The surface that the nanobody covered on its target, a DUF1801 domain-containing protein from a Flavobacteriales bacterium, was formed by strands and adjoining loops, with aromatic and aliphatic side chains lying among lysines and asparagines. Nothing was tested at the bench: all structures and effects on binding were predictions.

Target sequence: MLRTMPGTKPEGRPAVEAWITRVKPELQPIAYCIDALILEALPDVVCTVKWNVPFYGLRGQGWIVSVNAFNAHVKLLFFDGPKLTPTLPVGKGNNAIDYRSLEDVDEKQVKAWLKQAEKLPGWLKVEQGM

Starting nanobody: QVQLVETGGGSVQAGDSLTLSCAASERTDNFDVLGWYRQVPGKEREPVAALFIFGDFANYADSVEGRFTISRDNAKNTMYLRMSSLKPEDTAVYYCAALSRDSETLEFDYWGQGTQVTVSS

Predicted structure:
Amino acid sequence: MLRTMPGTKPEGRPAVEAWITRVKPELQPIAYCIDALILEALPDVVCTVKWNVPFYGLRGQGWIVSVNAFNAHVKLLFFDGPKLTPTLPVGKGNNAIDYRSLEDVDEKQVKAWLKQAEKLPGWLKVEQGM
Amino acid sequence: QVQLVETGGGSVQAGDSLTLSCAASERTDNFDVLGWYRQVPGKEREPVAALFIFGDFANYADSVEGRFTISRDNAKNTMYLRMSSLKPEDTAVYYCAALSRDSETLEFDYWGQGTQVTVSS
């Protein structure tokens, strides 16, 4: 009888992990932290890299968040961000938050936003698994 | 059916600037992502820039960051690629692309026919 293995990796992990290694070294700790928080808050998440941007979504739903790295910060963007509480501090319609250091990451708040967004449609449609 | 038409290609010298235009048959607000790709003969088409209409930000390939800027003009149904400090390595056929708001996937729905950019040393 096959046993359920502890923690199966979400689909698309090699692409996201490779993307993080290409982030500027001073920002990599932030990128790893945000990636880990997404995986913890959304255990069924799938991910991919398109247009040099990681996307995280749920099968049968849409894409929930994307992560991008700029010269001096990492941006976490929520596709339903305007519907989240408390209001996100930046981005079009208040849909994003920018992190300049690991100390800026409020893990509890990020997870709270993710759990709200999990219940919303997201962006586009994530294909059903194979 | 959306049509995309690129214009503005041509031959220039290294160090020059050039702006490509992509006229869409509909409003650019009808798309979620606008993009530019390029292809050198014998190589795979590669991404150059993407503009996320939804998120109001742009991403660039490492080889063009700081030199190229993607933008759009809603009133003219047009997107642009402003290319500065051009290098011979930027020589390629450039394609614009669009992801429809009605799309179900992360694959671009519409592509232009391409415009040639040639940069001489």
């Amino acid at each position: 009888m096959l046993r359920t293995m502890p923690g199966t990796k979400p689909e698309g992990r090699p692409a996201v992990e490779a993307w993080i290694t290409r982030v500027k070294p001073e920002l990599q700790p932030i990128a790893y932290c945000i990636d880990a928080l997404i995986l913890e808050a959304l255990p069924d998440v799938v991910c991919t890299v398109k247009w040099n941007v990681p996307f995280y979504g749920l099968r049968g739903q849409g894409w929930i968040v994307s992560v991008n790295a700029f010269n001096a910060h990492v941006k976490l963007l929520f596709f339903d961000g305007p519907k989240l509480t408390p209001t996100l501090p930046v981005g079009k319609g208040n849909n994003a938050i920018d992190y300049r250091s690991l100390e800026d990451v409020d893990e509890k708040q990020v997870k709270a936003w993710l759990k709200q967004a999990e219940k919303l449609p997201g962006w586009l449609k994530v294909e059903q698994g194979m | 059916q959306v049509q995309l038409v690129e214009t503005g290609g041509g031959s220039v010298q290294a160090g020059d600037s050039l702006t490509l235009s992509c006229a869409a048959s509909e409003r650019t607000d009808n798309f979620d992502v606008l993009g530019w790709y390029r292809q050198v003969p014998g190589k795979e088409r590669e991404p150059v820039a993407a503009l996320f209409i939804f998120g109001d930000f742009a991403n660039y390939a490492d080889s063009v960051e700081g030199r190229f800027t993607i933008s759009r003009d809603n009133a003219k149904n047009t997107m642009y690629l402003r290319m500065s400090s051009l290098k011979p390595e930027d020589t390629a056929v450039y394609y614009c692309a669009a992801l429809s708001r009605d799309s179900e996937t992360l694959e671009f729905d519409y592509w232009g026919q391409g415009t040639q950019v040639t940069v001489s040393s």

Numbering ran sequentially along each chain, without an antibody scheme. Each variant carried one substitution in the nanobody and was compared with the current lead, initially the starting design.

The first substitution, G55→K, replaced a CDR2 glycine that grazed the target's L77. It was predicted to be detrimental to binding. No reliable pose emerged; the turn may have needed glycine's backbone freedom or lacked room for a side chain.

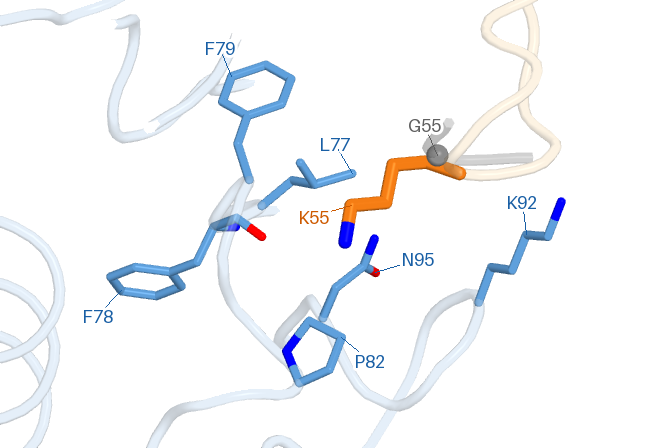
G55→K laid onto the earlier design's pose near target L77, F79 and K92, with the old side chain gray, the new orange and target residues blue. Here and below, any dashes link polar atoms that lie close in one sampled model; only those that persist from model to model count as bonds in the text.

V33→M altered a CDR1 valine that rested against the target's W51 and W123. It left the predicted hold far looser. The binder could not be placed with confidence, and flexible methionine perhaps supported the tryptophans less well than compact valine.

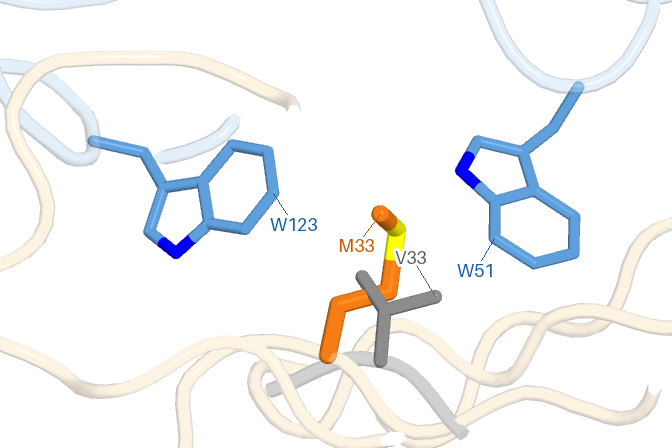
V33→M beside target W51 and W123.

In CDR3, S103→I replaced a serine that just reached the target's L124. The variant was expected to bind far less tightly. Its placement was uncertain, and so slight an original contact did not explain the loss.

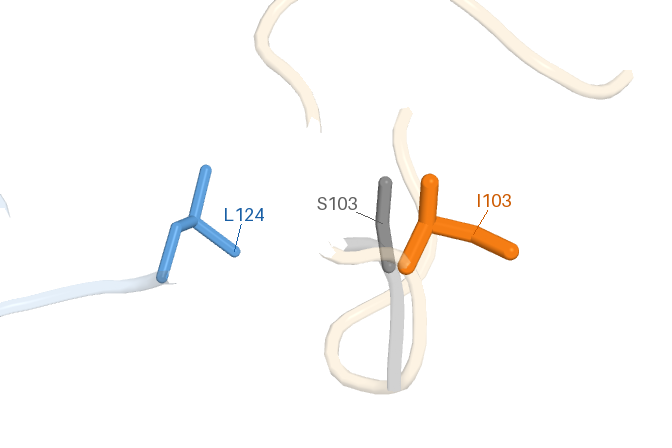
S103→I beside target L124.

L106→H changed a CDR3 leucine nestled among the target's K50, W51, F55, W63, W123 and L124. The model judged it highly detrimental to binding. No dependable pose was found, and a polar ring probably suited this largely nonpolar pocket poorly.

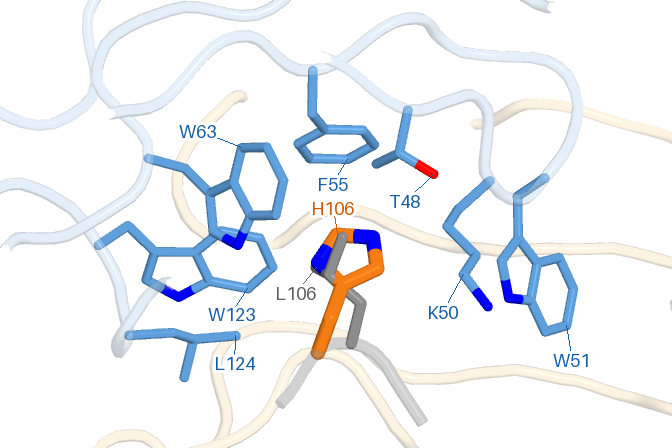
L106→H among target K50, W51, F55, W63, W123 and L124.

L99→A shortened a CDR3 leucine that leaned on the target's W123. The computed hold became much looser. The complex was left unresolved, but alanine was presumably too short to cover the tryptophan.

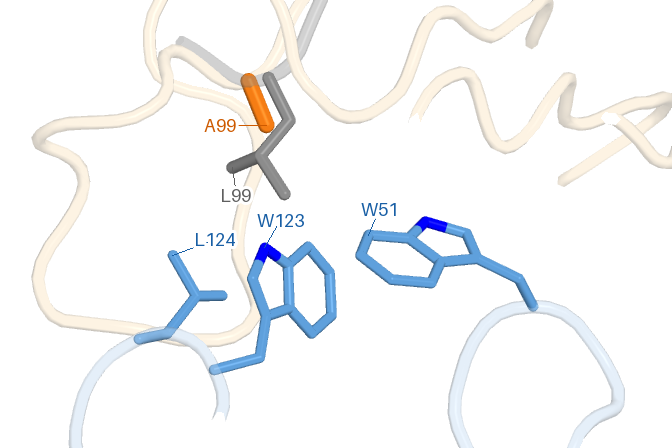
L99→A near target W51, W123 and L124.

A58→W enlarged a CDR2 alanine that brushed the target's F70. The variant was expected to bind more tightly and became the current lead. The tryptophan lay against F70, and its backbone hydrogen-bonded to the target's N68. Binder F57 also gained contact with target S66, while binder N59 lost its hydrogen bond to N68. Covering an exposed aromatic ring plausibly supplied the gain.

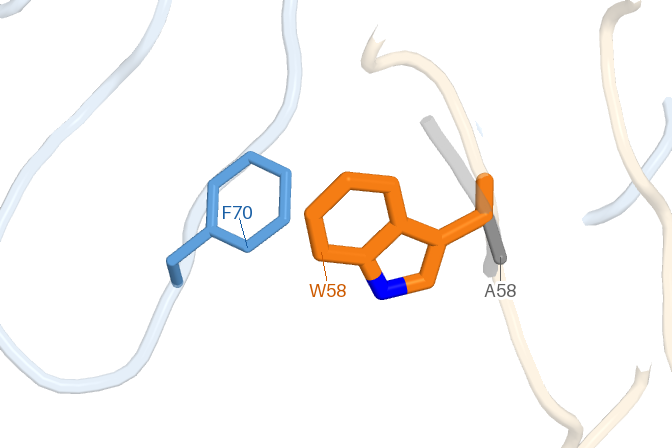
A58→W beside target F70.

T105→K replaced a CDR3 threonine in glancing contact with the target's L124 and E127. It was predicted to benefit binding and was carried forward. The lysine only skimmed L124 and formed no salt bridge with E127, so the benefit may have been indirect: binder N59 met target N52 and regained its bond to N68, while binder L99 reached L124.

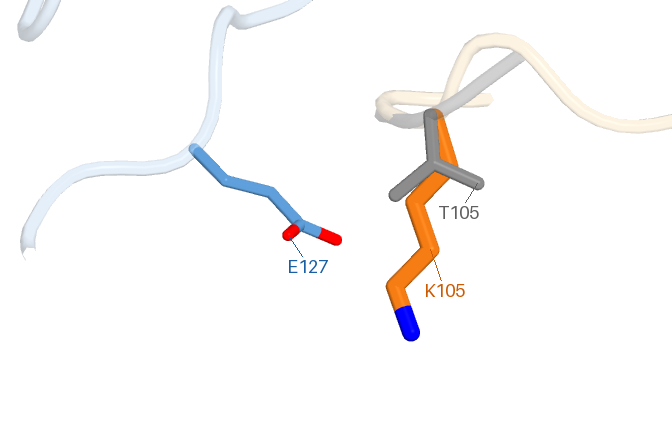
T105→K near target E127.

L106→M returned to the pocket leucine, whose backbone also hydrogen-bonded to the target's K50 in the current lead. The modelled hold was looser. Methionine kept that bond and the same pocket partners, although aromatic contacts shifted elsewhere, with binder Y37 no longer packing against target W51. Leucine's branched shape probably fitted better than a flexible chain.

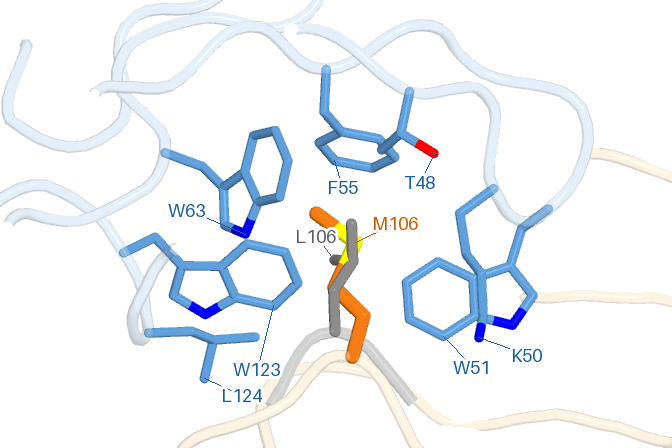
L106→M among target K50, W51, F55, W63, W123 and L124.

E104→V replaced a CDR3 glutamate that engaged the target's K125 through packing, a salt bridge and a hydrogen bond between backbones. The variant was expected to bind about as tightly, and the lead stood. Valine kept the packing and backbone bond, suggesting that the lost salt bridge had contributed little.

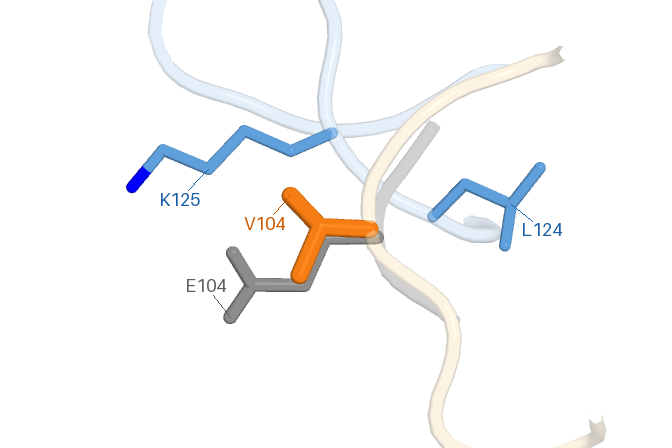
E104→V beside target L124 and K125.

L99→F put a ring in place of the leucine that now touched the target's W123 and L124. It was predicted to be severely detrimental to binding. Phenylalanine kept both partners and added target W51, but binder Y37 and A50 lost their packing against W51, and binder V33 left W123. The ring apparently crowded out its neighbors; together with the alanine result, this suggested a space sized for leucine.

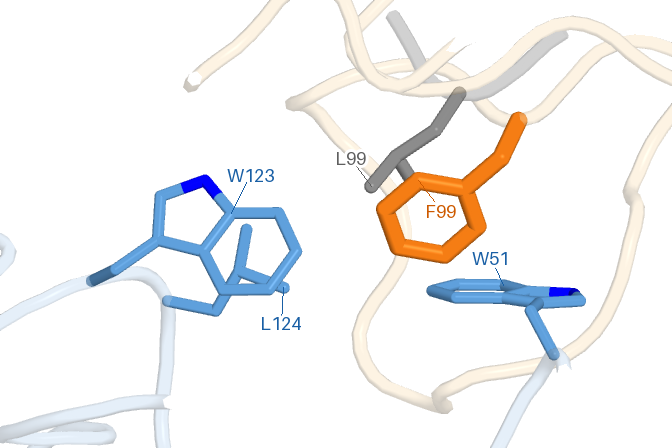
L99→F beside target W51, W123 and L124.

E104→D shortened the glutamate paired with the target's K125. It left the predicted hold essentially as it was and was not retained. Aspartate lost the salt bridge but preserved the packing and backbone bond, again implying that the charge pair was dispensable.

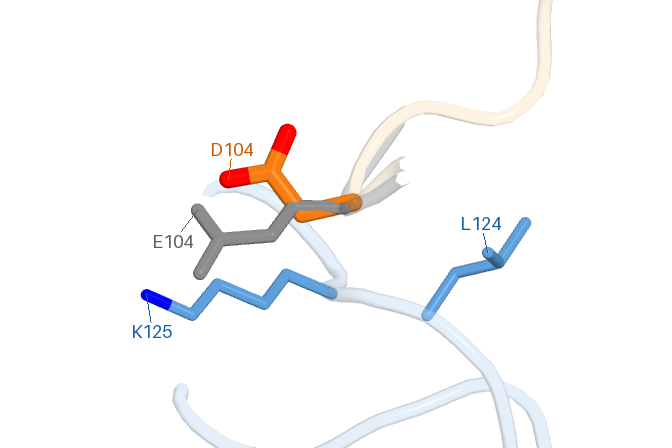
E104→D beside target L124 and K125.

E104→W placed a bulky ring at the same contact with the target's K125. The variant was expected to bind far less tightly. Tryptophan kept the backbone bond and packed against both K125 and target E127. Since valine and aspartate had also lacked the salt bridge, bulk was the likelier cause, although the contacts did not reveal how.

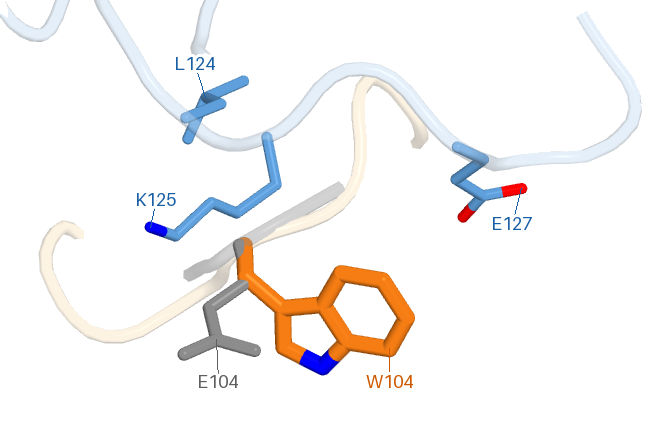
E104→W near target L124, K125 and E127.

V33→Y revisited the valine against the target's W51 and W123. It was predicted to be roughly neutral for binding and was set aside. Tyrosine kept both partners and reached target F55, while binder F52 moved from W51 and F55 toward target L77 and F79. Gains and losses may have cancelled, and size alone evidently could not explain methionine's result.

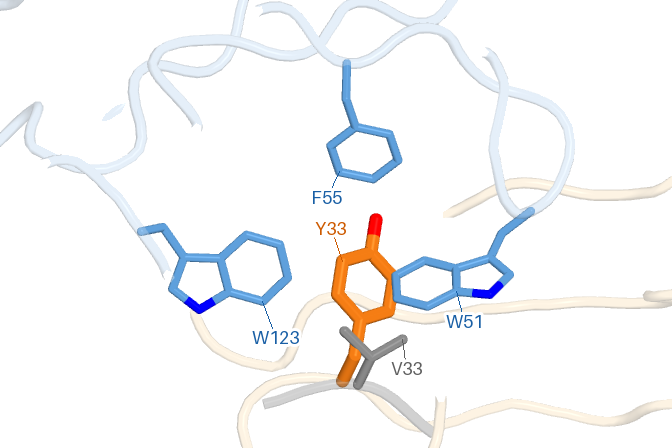
V33→Y beside target W51, F55 and W123.

L106→D put a negative charge in place of the leucine enclosed by the target's K50 and aromatic residues. The computed hold was far looser. Aspartate formed a salt bridge with K50 but lost the backbone bond and the contacts with W51, F55, W63, W123 and L124. A charge pair seemingly could not repay the loss of nonpolar burial.

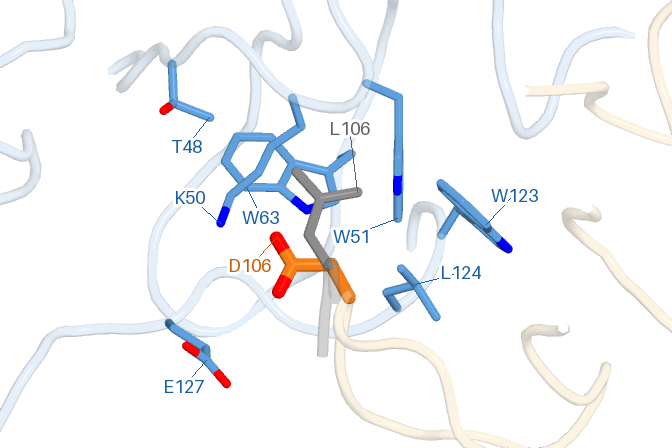
L106→D near target K50, W51, W63, W123 and L124.

F57→Y added a hydroxyl to a CDR2 ring lying across the target's S66, V67, N68, K75 and L77. The variant was expected to bind more tightly and became the current lead. Tyrosine kept N68 and K75, exchanging the others for target F70. Binder F54 gained target F55 and L77, and binder F52 traded F55 and W123 for V53. With no hydrogen bond apparent for the hydroxyl, this repacking was a plausible source of the gain.

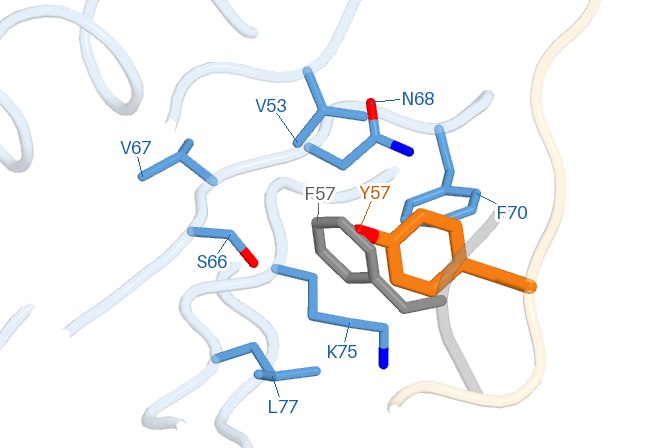
F57→Y near target S66, N68, F70, K75 and L77.

I53→Y replaced a CDR2 isoleucine at the fringe of the target's K92. It was predicted to be detrimental to binding. Tyrosine came no further into contact, and binder L106 lost its backbone bond to target K50. The local contacts offered no explanation for that distant change.

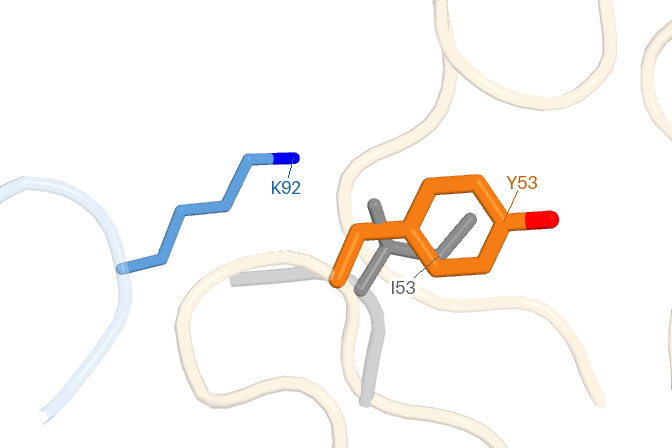
I53→Y near target K92.

G55→V gave a branched side chain to the glycine that skirted the target's L77. It left the modelled hold much looser. Valine packed against L77, but binder F54 lost L77 and F55, and binder F52 shifted from target V53 to F55 and W123. As with lysine, adding a side chain probably disturbed the turn.

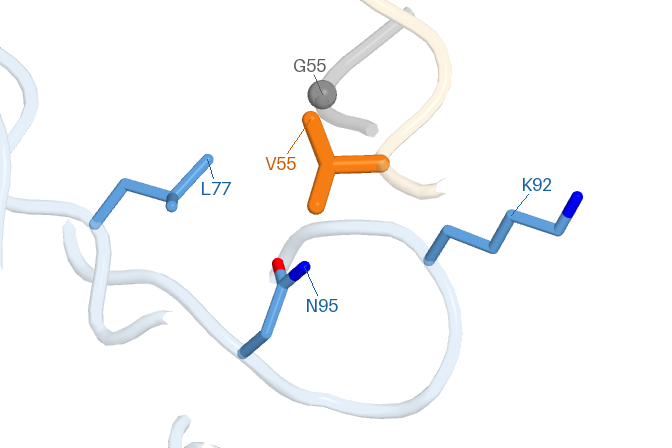
G55→V near target L77, K92 and N95.

The best design overall combined A58→W, T105→K and F57→Y. It had a confidently modelled interface and was predicted to bind far better than the starting nanobody.

Final nanobody: QVQLVETGGGSVQAGDSLTLSCAASERTDNFDVLGWYRQVPGKEREPVAALFIFGDYWNYADSVEGRFTISRDNAKNTMYLRMSSLKPEDTAVYYCAALSRDSEKLEFDYWGQGTQVTVSS

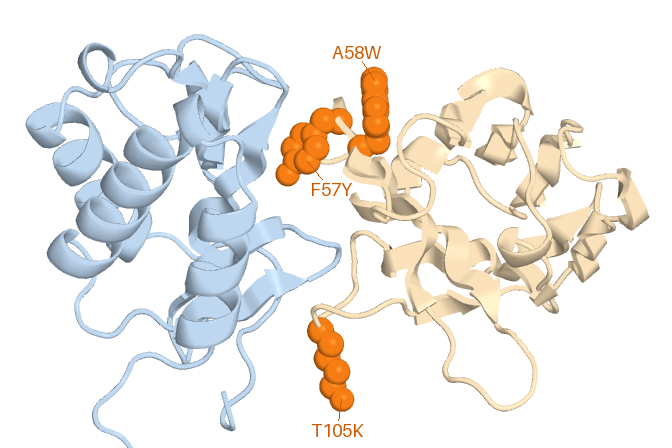
The final complex, with the target pale blue, the binder pale orange and side chains that differ from the start as orange spheres.

The predictions favored a binder that fitted closely around the target's W51 and W123. Leucine was preferred at binder position 106, filling the nonpolar pocket, and at 99, where both smaller and larger residues fared badly. Position 33 accepted valine or tyrosine, but not methionine. Binder D32, Y37 and N59 supplied hydrogen bonds around this core, and F108 rested against W51.

Across the target's strands, the predictions favored aromatic side chains in CDR2: F52 and F54 on the nonpolar surface, Y57 against N68, F70 and K75, and W58, although its own contact with F70 was not evident in the final model. In CDR3, lysine was favored at 105, while 104 bonded to target K125 through its backbone and accepted a modest side chain, charged or not. The changes to avoid were polar residues at 106, side chains at 55, isoleucine at 103 and large rings at 53, 99 or 104. An added contact or salt bridge offered no predicted advantage when it came at the expense of the surrounding fit.